Target, a four-helix bundle protein from Gammaproteobacteria: MTTNQLPEIAKKAERLLIDIEQAVRGFVRYHKYTLGTDLRTQAMAIVRLCHRAWRDRSRQLHWVSELIWAIDELKLSLQLGSQLKAFKNFSQFERLIRAAEEVGRSAGGWKRQLHRKGQNSGTAPGRERAQILSGQATSTRGVNP

Starting binder, a 69-residue minibinder: MTREEQFRELLKVAREGFRMARRGPSPEDYERLFRKIRRLARGTDDPEIRRSYRRLYRYFRYLQRRQQQ

This is the structural model for those sequences.
């Protein structure tokens, strides 16, 4: 039996999904089945992409790039929810956005690590292609109302 | 249009924008999105929804700059 420990990012993503599920249970009906559905779907996709990136070694950079897109989408949805007062209070929103940002920082670090691995085997000019919003710089730029 | 309908439309626009951005969009794709966002922002008298459209606009403008040469 080969025991590959799930990476820490997957554990963070699973915790985020749990926290999202708990928050959505408290939404009023018209947020629950619109924004709530979006948040749950997006959080589940993040978990799936973490596992896919871990298991599909031949396409890891691709899956981590998709993961970063999914994290950015969740962060935007959380910000819209805060703007529209879907959360119980600001503290609930703040815990969720901070958890999403932490997953994003981990995904960005993972992507940079994969880029360095590719550069060690040759010239790898493609780093910028996949560095959209979920990297370190993006998580601080795109969140203000 | 009710506040609930406007909220649904806002979320739909956000989803459309992400789907577009992930496909390697052209400058014209972005301009169509921006025109839609501006129209919807002008068409609401709800300041929270208008601010949310402005957030979407800034966000997708930022994406456009990062994705284009």
């Amino acid at each position: 039996m080969t025991t590959n420990q799930l990476p820490e990012i997957a554990k963070k993503a699973e915790r985020l999904l749990i926290d999202i599920e708990q928050a959505v249970r408290g939404f009023v009906r018209y947020h629950k089945y619109t924004l709530g559905t979006d948040l749950r779907t997006q959080a589940m996709a993040i978990v799936r992409l973490c596992h896919r990136a871990w298991r599909d070694r031949s396409r890891q950079l691709h899956w981590v790039s998709e993961l970063i897109w999914a994290i950015d989408e969740l962060k935007l949805s959380l910000q819209l929810g805060s703007q529209l007062k879907a959360f119980k209070n600001f503290s609930q929103f703040e815990r969720l956005i901070r958890a999403a940002e932490e997953v994003g920082r981990s995904a960005g670090g993972w992507k940079r690590q994969l880029h360095r691995k590719g550069q060690n085997s040759g010239t790898a000019p493609g780093r910028e292609r996949a560095q959209i919003l979920s990297g370190q710089a993006t998580s601080t730029r795109g969140v203000n109302p | 249009m009710t506040r609930e309908e406007q909220f649904r439309e806002l979320l739909k626009v956000a989803r459309e924008g992400f789907r577009m951005a992930r496909r390697g969009p052209s400058p014209e794709d972005y301009e169509r999105l921006f025109r839609k966002i501006r129209r919807l922002a002008r068409g609401t008298d709800d300041p929270e929804i208008r601010r949310s459209y402005r957030r979407l606009y800034r966000y997708f403008r930022y994406l456009q700059r990062r994705q284009q040469q």

The binder lays two of its helices, the first and the third, against the target. On the target's side, one helix contributes Tyr30, His31, Thr34, Leu35 and Asp38, and another runs from Glu66 through Trp69, Asp72, Glu73, Leu76, Gln79 and Leu80 to Leu84. Lys85 sits just beyond, and the tail around Val143 to Pro145 lies nearby. The surface is mixed: an oily stripe of leucines and aromatics, flanked by acids, with a lysine at one end.

Everything here is computed, structures and outcomes alike: a model's view of the interface, not a laboratory assay, decides how each design fares. Each design changes the current lead, which at first is the starting binder.

### Design 1: Arg55Tyr/Arg58Leu/Tyr62Trp

Here three helix 3 mutations, Arg55Tyr/Arg58Leu/Tyr62Trp, are examined together. Binding to the target is predicted to be enhanced by them, so all three carry forward. Arg55 rests on the target's Gln79; Tyr55 keeps that contact and adds Leu76. Arg58 only grazes Asn144 and Pro145, and Leu58 has no lasting contact. Residue 62 trades Leu133 for Ala137. An aromatic ring at 55 probably suits oily Leu76 better than a charge, but the three shares can't be separated.

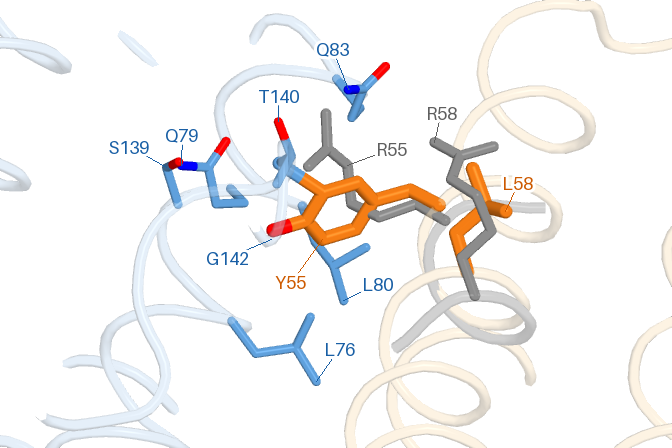
Arg55Tyr and Arg58Leu near the target's Leu76, Gln79 and Leu80, with the old side chains gray, the new ones orange and the target's residues blue. In every panel, a dashed line is a polar contact in that particular model; the text counts only contacts that most of the models share.

### Design 2: Glu48Leu

Glu48Leu, at the start of helix 3, is likely, relative to the current lead, strongly detrimental to binding the target. The lead stays. Glu48 forms a salt bridge with the target's Lys85. Leu48 still lies against that lysine but has no charge to offer it. Elsewhere, the binder's Phe7 swaps Tyr30 for Thr34. The lost charge pairing is the likeliest reason for the drop.

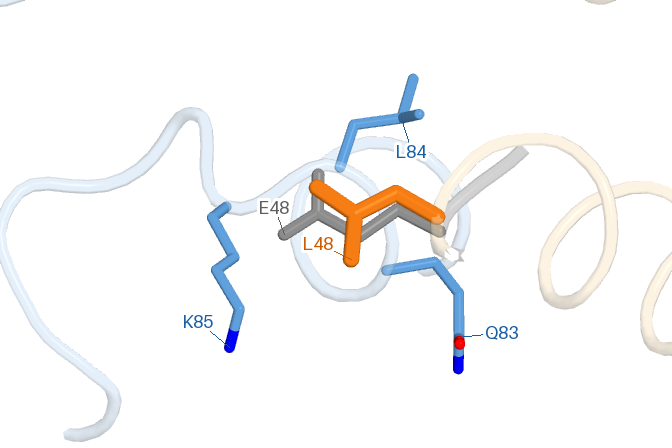
Glu48Leu beside the target's Leu84 and Lys85.

### Design 3: Leu11Glu/Phe18Glu/Glu48Arg

Predicted binding after Leu11Glu/Phe18Glu/Glu48Arg is far worse than that of the current lead, which is kept. In the lead, Leu11 covers the target's Thr34 and Leu35, Phe18 spans Trp69, Asp72, Glu73 and Leu76, and Glu48 pairs with Lys85. The model can't place any of the three replacements with confidence. Charge is a plausible culprit: Glu18 would face two acids, and Arg48 would face a lysine. Which mutation hurts most is unknown.

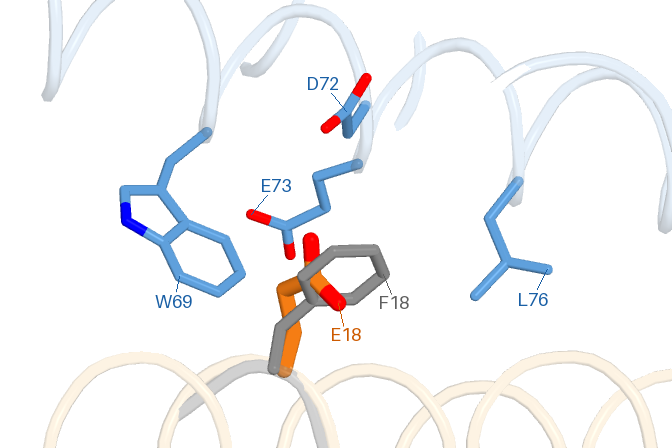
Phe18Glu near the target's Trp69, Asp72, Glu73 and Leu76, with the variant laid onto the earlier design's pose.

### Design 4: Arg22Leu/Arg66Gln

Here Arg22Leu, near the end of helix 1, is examined with Arg66Gln, late in helix 3. Binding to the target is predicted to be strongly diminished by the pair, and neither is kept. Arg22 bridges to the target's Glu66 and lies on Trp69; Leu22 keeps only Trp69. Residue 66 goes from brushing Gly135, Gln136 and Ala137 to brushing Arg141. New contacts from Tyr59 and Trp62 to Val143 don't rescue the design. The missing salt bridge may explain much of the loss, though the pair doesn't prove it.

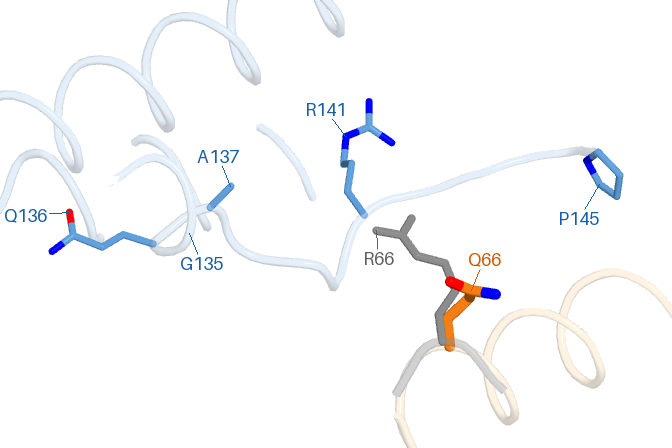
Arg66Gln near the target's Gly135, Gln136, Ala137 and Arg141.

### Design 5: Leu10Tyr/Phe18Leu/Ile49Trp

Leu10Tyr/Phe18Leu/Ile49Trp is likely, relative to the current lead, strongly detrimental to binding the target. The lead is unchanged. Leu10 rests on the target's Leu84, Phe18 on the Trp69 to Leu76 stretch, and Ile49 touches nothing steadily. None of the new side chains gets a reliable position. Leu18 is still oily but gives up the aromatic ring, which may weaken the hold around Trp69. The other two mutations could matter just as much.

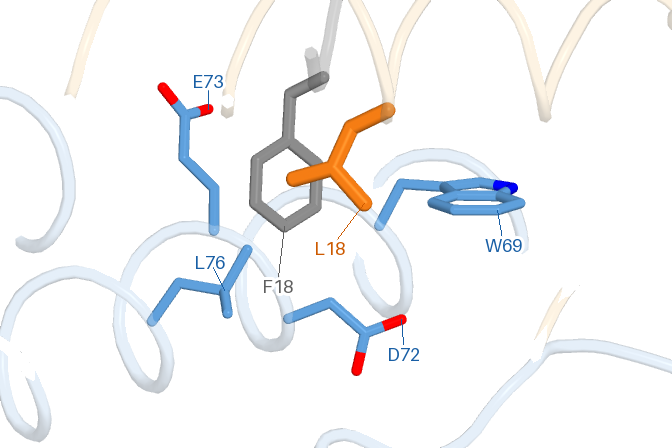
Phe18Leu near the target's Trp69, Asp72, Glu73 and Leu76.

### Design 6: Ser52Tyr/Tyr55Glu

Predicted binding after Ser52Tyr/Tyr55Glu, both in helix 3, is far worse than that of the current lead, which stays in place. Ser52 skims the target's Leu80, Gln83 and Leu84, while Tyr55 lies on Leu76 and Gln79. Where the new side chains settle is uncertain. Glu55 swaps a ring for a negative charge beside a leucine, a likely mismatch, but the bulkier Tyr52 may share the blame.

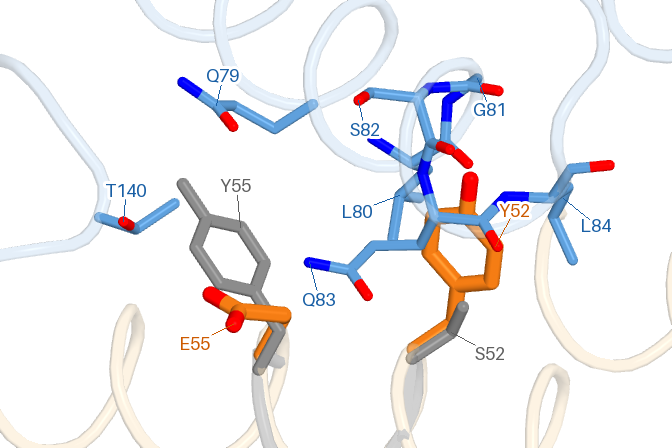
Ser52Tyr and Tyr55Glu near the target's Gln79, Leu80, Gln83 and Leu84, with the variant laid onto the earlier design's pose.

### Design 7: Leu11Asn/Arg51Ala/Arg66Lys

Here Leu11Asn/Arg51Ala/Arg66Lys is examined. Binding to the target is predicted to be strongly diminished by it, so the lead holds. Leu11, in helix 1, sits firmly on the target's Thr34 and Leu35; Asn11 merely skims them, along with Asp38 and Leu80. Arg51 gives up a hydrogen bond to Gln83, and Lys66 just brushes Val143. A polar side chain is probably a poor match for Leu35, but this design alone can't assign the loss.

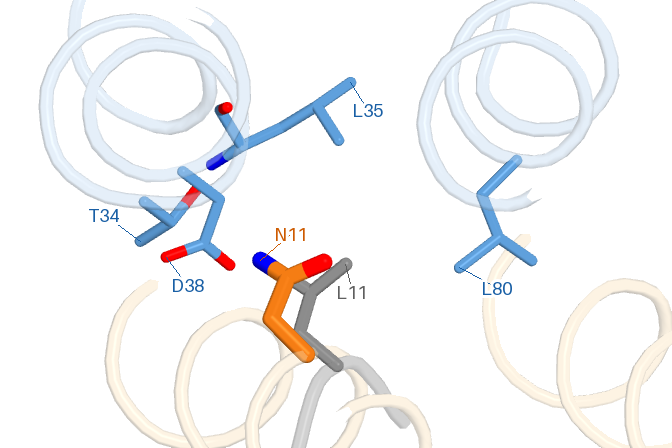
Leu11Asn near the target's Thr34, Leu35, Asp38 and Leu80.

### Design 8: Leu11Gly/Arg22Val/Tyr59Trp

Leu11Gly/Arg22Val/Tyr59Trp is likely, relative to the current lead, strongly detrimental to binding the target. None of it is carried forward. The lead's Leu11 covers the target's Thr34 and Leu35, Arg22 pairs with Glu66 and lies on Trp69, and Tyr59, in helix 3, rests on Leu76. The modelled positions of all three replacements are unreliable. Gly11 has no side chain to cover Leu35 and Val22 no charge for Glu66, so either could contribute, as could Trp59.

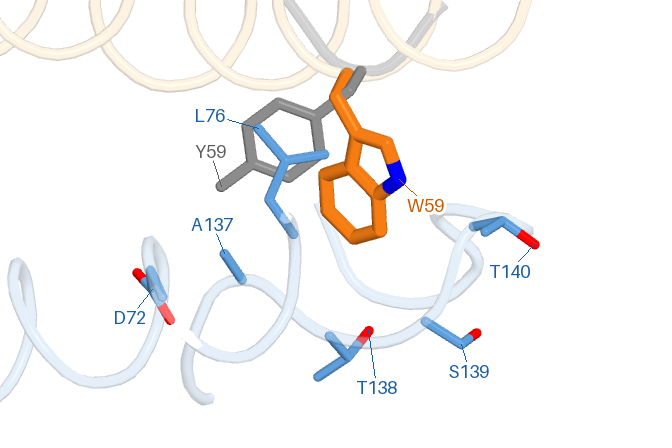
Tyr59Trp near the target's Asp72, Leu76 and Ala137, with the variant laid onto the earlier design's pose.

### Design 9: Arg51Ala/Arg66Lys

Predicted binding after Arg51Ala/Arg66Lys, both in helix 3, is on par with that of the current lead, which is retained. Arg51 loses its hydrogen bond to the target's Gln83, leaving Ala51 with a glancing touch, and Lys66 finds no steady partner. Neither original contact seems to carry much weight. These same two mutations accompany Leu11Asn in design 7, so the large predicted loss there traces to the asparagine.

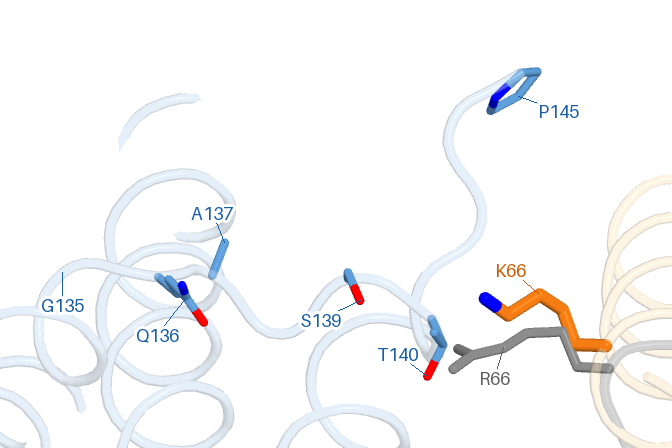
Arg66Lys near the target's Gly135, Gln136 and Ala137.

### Design 10: Arg15Phe/Phe18Leu/Glu48Met

Here Arg15Phe/Phe18Leu/Glu48Met is examined. Binding to the target is predicted to be strongly diminished by it, and the lead stays. Arg15, midway along helix 1, has a salt bridge with the target's Asp38; Glu48 has one with Lys85; Phe18 covers Trp69 through Leu76. The replacements have no dependable placement. Phe15 and Met48 carry no charge, so both pairings are presumably lost, though Phe18Leu may add to the damage.

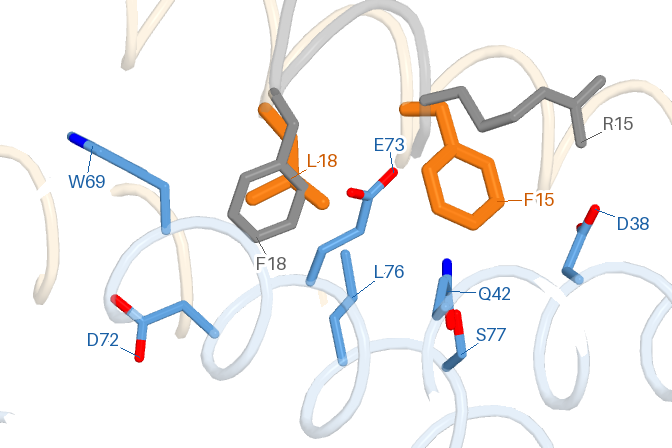
Arg15Phe and Phe18Leu near the target's Asp38, Trp69, Asp72, Glu73 and Leu76.

### Design 11: Arg15Met

Arg15Met is likely, relative to the current lead, strongly detrimental to binding the target. Arg15 is kept. This time the mutation stands alone: the salt bridge to the target's Asp38 goes, and Met15 leans on Glu73 instead. In helix 3, Tyr55 and Phe60 also lose their contacts with Leu76. An uncharged side chain can't replace arginine's attraction to an acid, which is the simplest reading of the drop.

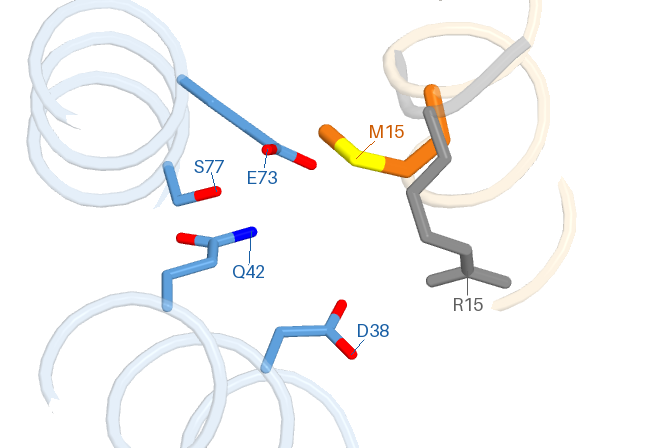
Arg15Met near the target's Asp38 and Glu73.

### Design 12: Arg66Lys

Predicted binding after Arg66Lys is on par with that of the current lead, which is not replaced. Near the end of helix 3, Arg66 only brushes the target's Gly135, Gln136 and Ala137, and Lys66 has no steady contact at all. The positive charge is preserved and there is little contact to lose, which probably explains why so little changes.

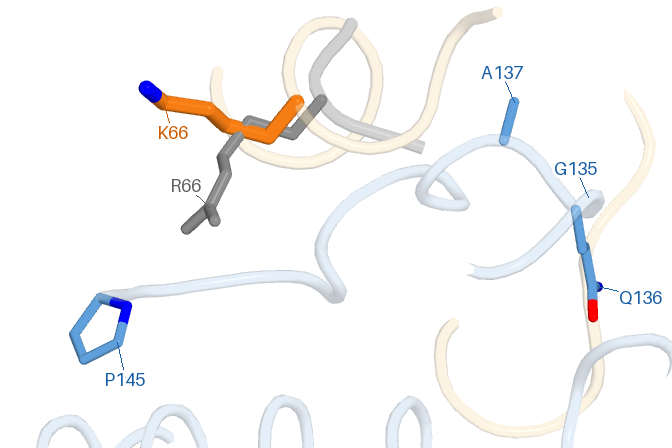
Arg66Lys near the target's Gly135, Gln136 and Ala137.

### Design 13: Arg15Gln/Leu56Glu

Here Arg15Gln/Leu56Glu is examined. Binding to the target is predicted to be strongly diminished by it, so both original residues stay. Arg15 pairs with the target's Asp38, and Leu56, in the middle of helix 3, packs against Leu76 and Leu80. Neither new side chain is placed confidently. Gln15 is polar but uncharged, and Glu56 brings a charge to two leucines. Both look unfavorable, and their shares remain unknown.

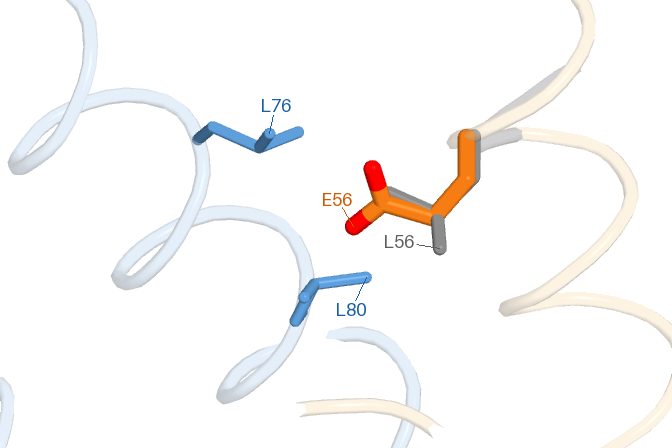
Leu56Glu near the target's Leu76 and Leu80, with the variant laid onto the earlier design's pose.

### Design 14: Glu48Phe/Tyr55Arg

Glu48Phe/Tyr55Arg is likely, relative to the current lead, strongly detrimental to binding the target. The lead survives intact. Glu48 holds the target's Lys85 through a salt bridge, and Tyr55 covers Leu76 and Gln79. Tyr55Arg restores the starting residue, while Phe48 is new; the model is unsure of both positions. Losing the negative charge at 48 is a reasonable suspect, but the reversal at 55 may also count.

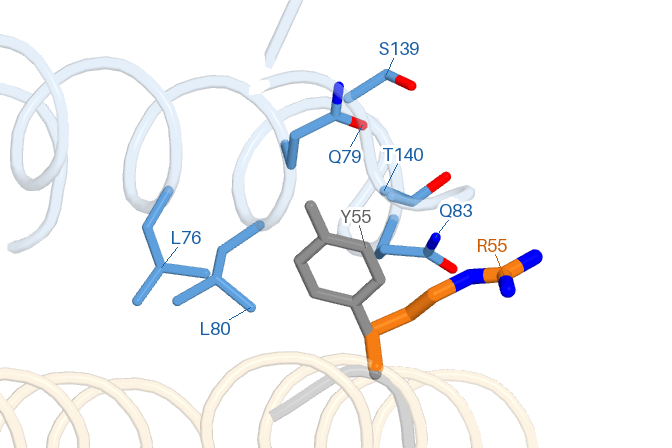
Tyr55Arg near the target's Leu76, Gln79, Leu80 and Gln83, with the variant laid onto the earlier design's pose.

### Design 15: Leu11Trp/Arg15Asn

Predicted binding after Leu11Trp/Arg15Asn, both in helix 1, is far worse than that of the current lead, which remains. Trp11 keeps the target's Leu35 and reaches Ser77 and Leu80, but gives up Thr34, a contact the binder's Arg8 loses too. Asn15 only skims Asp38 and Glu73. Without a charge, it can't form arginine's salt bridge, a likely part of the loss; the effect of Trp11 can't be isolated.

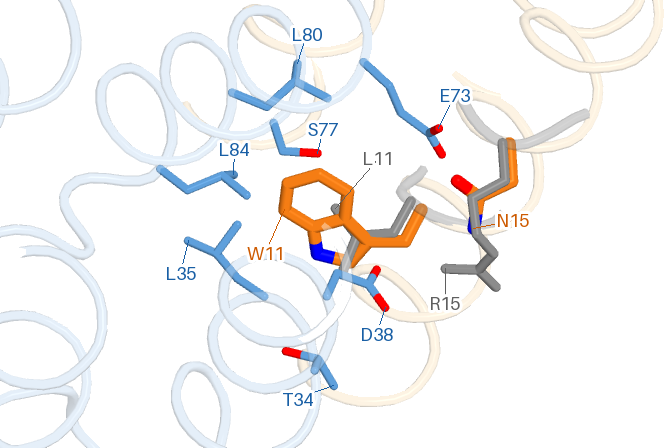
Leu11Trp and Arg15Asn near the target's Thr34, Leu35, Asp38, Glu73 and Leu80.

### Design 16: Ala21Ser/Thr44Ala

Here Ala21Ser, in helix 1, is examined with Thr44Ala, in a loop. Binding to the target is predicted to be enhanced by the pair, and both mutations join the lead. Locally there is little to see: Ser21 touches the target's Trp69 more lightly than Ala21 does, and residue 44 has no steady contact either way. The whole pose shifts, with Phe7 gaining Thr34 and Glu48 gaining Leu84, while Tyr55 and Phe60 lose Leu76. These mixed changes don't explain the gain.

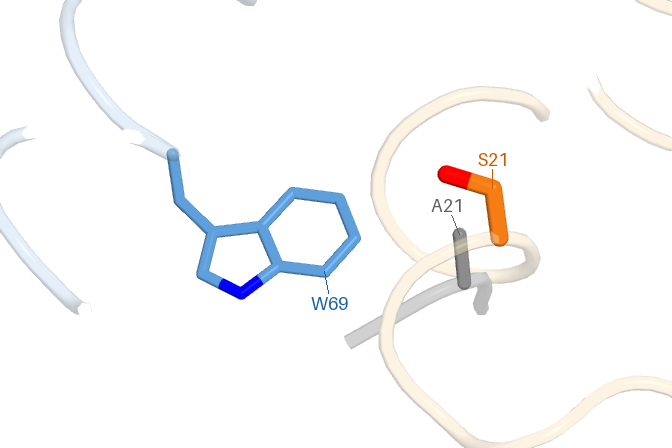
Ala21Ser beside the target's Trp69.

### Design 17: Tyr59Phe

Tyr59Phe, in helix 3, is likely, relative to the current lead, detrimental to binding the target. Tyr59 stays. Phe59 still packs on the target's Leu76, and other contacts even appear: Glu48 with Lys85, Tyr55 with Leu76, and a salt bridge from Arg66 to Asp72. Tyr55 does let go of Gln83. The contacts don't account for the drop; since the mutation removes only a hydroxyl, that polar group may be worth keeping.

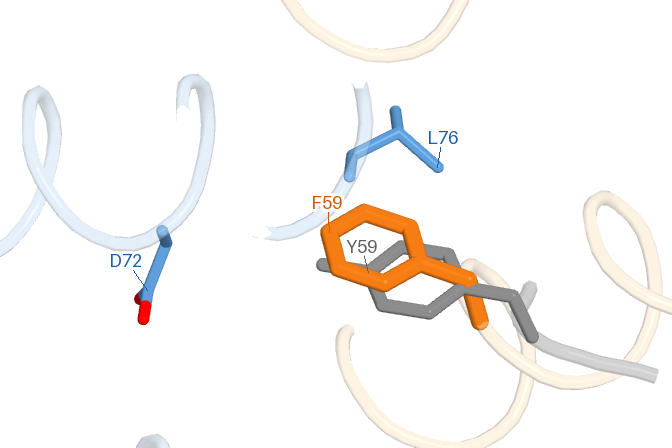
Tyr59Phe near the target's Asp72 and Leu76.

### Design 18: Phe7Leu

Predicted binding after Phe7Leu, early in helix 1, is better than that of the current lead, so Leu7 is carried forward. Phe7 touches the target's Tyr30, His31, Thr34 and Leu84; Leu7 keeps all but His31. Elsewhere, Glu48 regains contact with Lys85, and Tyr55 with Leu76. A smaller oily side chain seems to be enough here, and the recovered helix 3 contacts may help.

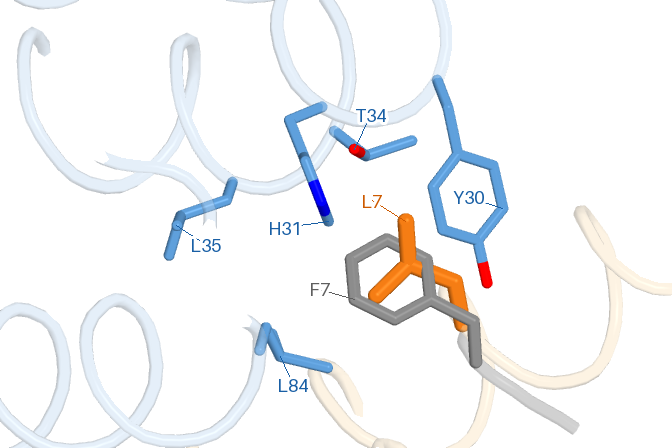
Phe7Leu near the target's Tyr30, His31, Thr34 and Leu84.

### Design 19: Leu10Ile/Phe18Tyr

Here Leu10Ile/Phe18Tyr, both in helix 1, is examined. Binding to the target is predicted to be strongly diminished by it, and the lead stands. Ile10 moves from the target's Leu84 to Leu80. Tyr18 leaves Trp69, Asp72 and Glu73 for Leu84 and Lys85 as the pose shifts. Arg3 loses its contacts with Tyr30, including a backbone hydrogen bond, and Leu7 loses Thr34. Tyrosine's added polarity may suit Phe18's place poorly, but Leu10Ile could also drive the shift.

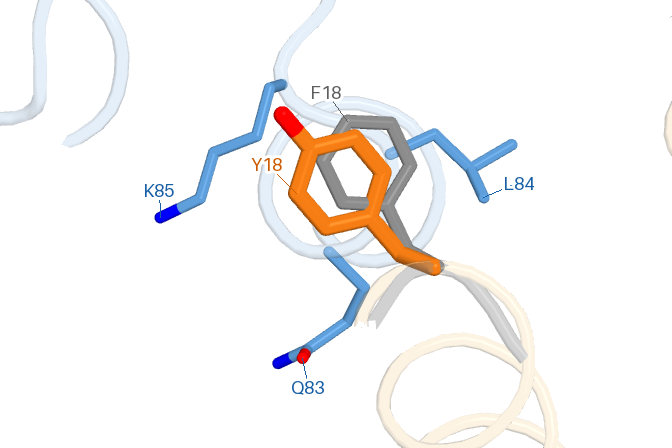
Phe18Tyr near the target's Gln83, Leu84 and Lys85, with the old binder laid onto the new pose.

### The best design

The overall best is design 18, predicted to bind far better than the starting binder. It combines Phe7Leu, Ala21Ser, Thr44Ala, Arg55Tyr, Arg58Leu and Tyr62Trp.

Final binder: MTREEQLRELLKVAREGFRMSRRGPSPEDYERLFRKIRRLARGADDPEIRRSYRYLYLYFRWLQRRQQQ

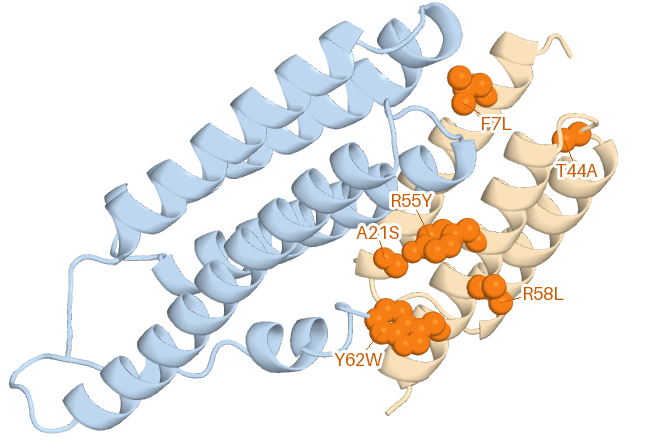
The whole final complex, with the target pale blue, the binder pale orange and the side chains that differ from the start shown as orange spheres.

### What this target wants from a binder

The predictions favor a binder that matches both the oily stripe and the charges around it. On helix 1, they favor arginine at 15, facing the target's Asp38: methionine alone is costly, and every other uncharged replacement fails in company. Arginine at 22, near Glu66 and Trp69, also looks valuable, though it was only ever changed alongside other residues.

Leucine at 11 suits Thr34 and Leu35. Asparagine there is clearly harmful, while glutamate, glycine and tryptophan appear only in failing combinations. Phenylalanine at 18 is the safest choice beside Trp69; glutamate, leucine and tyrosine all accompany large losses, never alone. At 7, leucine is favored over phenylalanine.

On helix 3, the predictions favor glutamate at 48, near Lys85, and advise against leucine there. Tyrosine at 59 beats phenylalanine. Tyrosine at 55 and leucine at 56 suit the Leu76 region, but that evidence comes from combined mutations. Positions 51 and 66 are more forgiving: alanine and lysine, respectively, change little.

Above all, avoid removing the charges that face Asp38 and Lys85, or placing polar or charged groups against the target's leucines. And treat contacts as a guide, not a verdict: the gain from Ala21Ser/Thr44Ala and the loss from Tyr59Phe are not explained by them.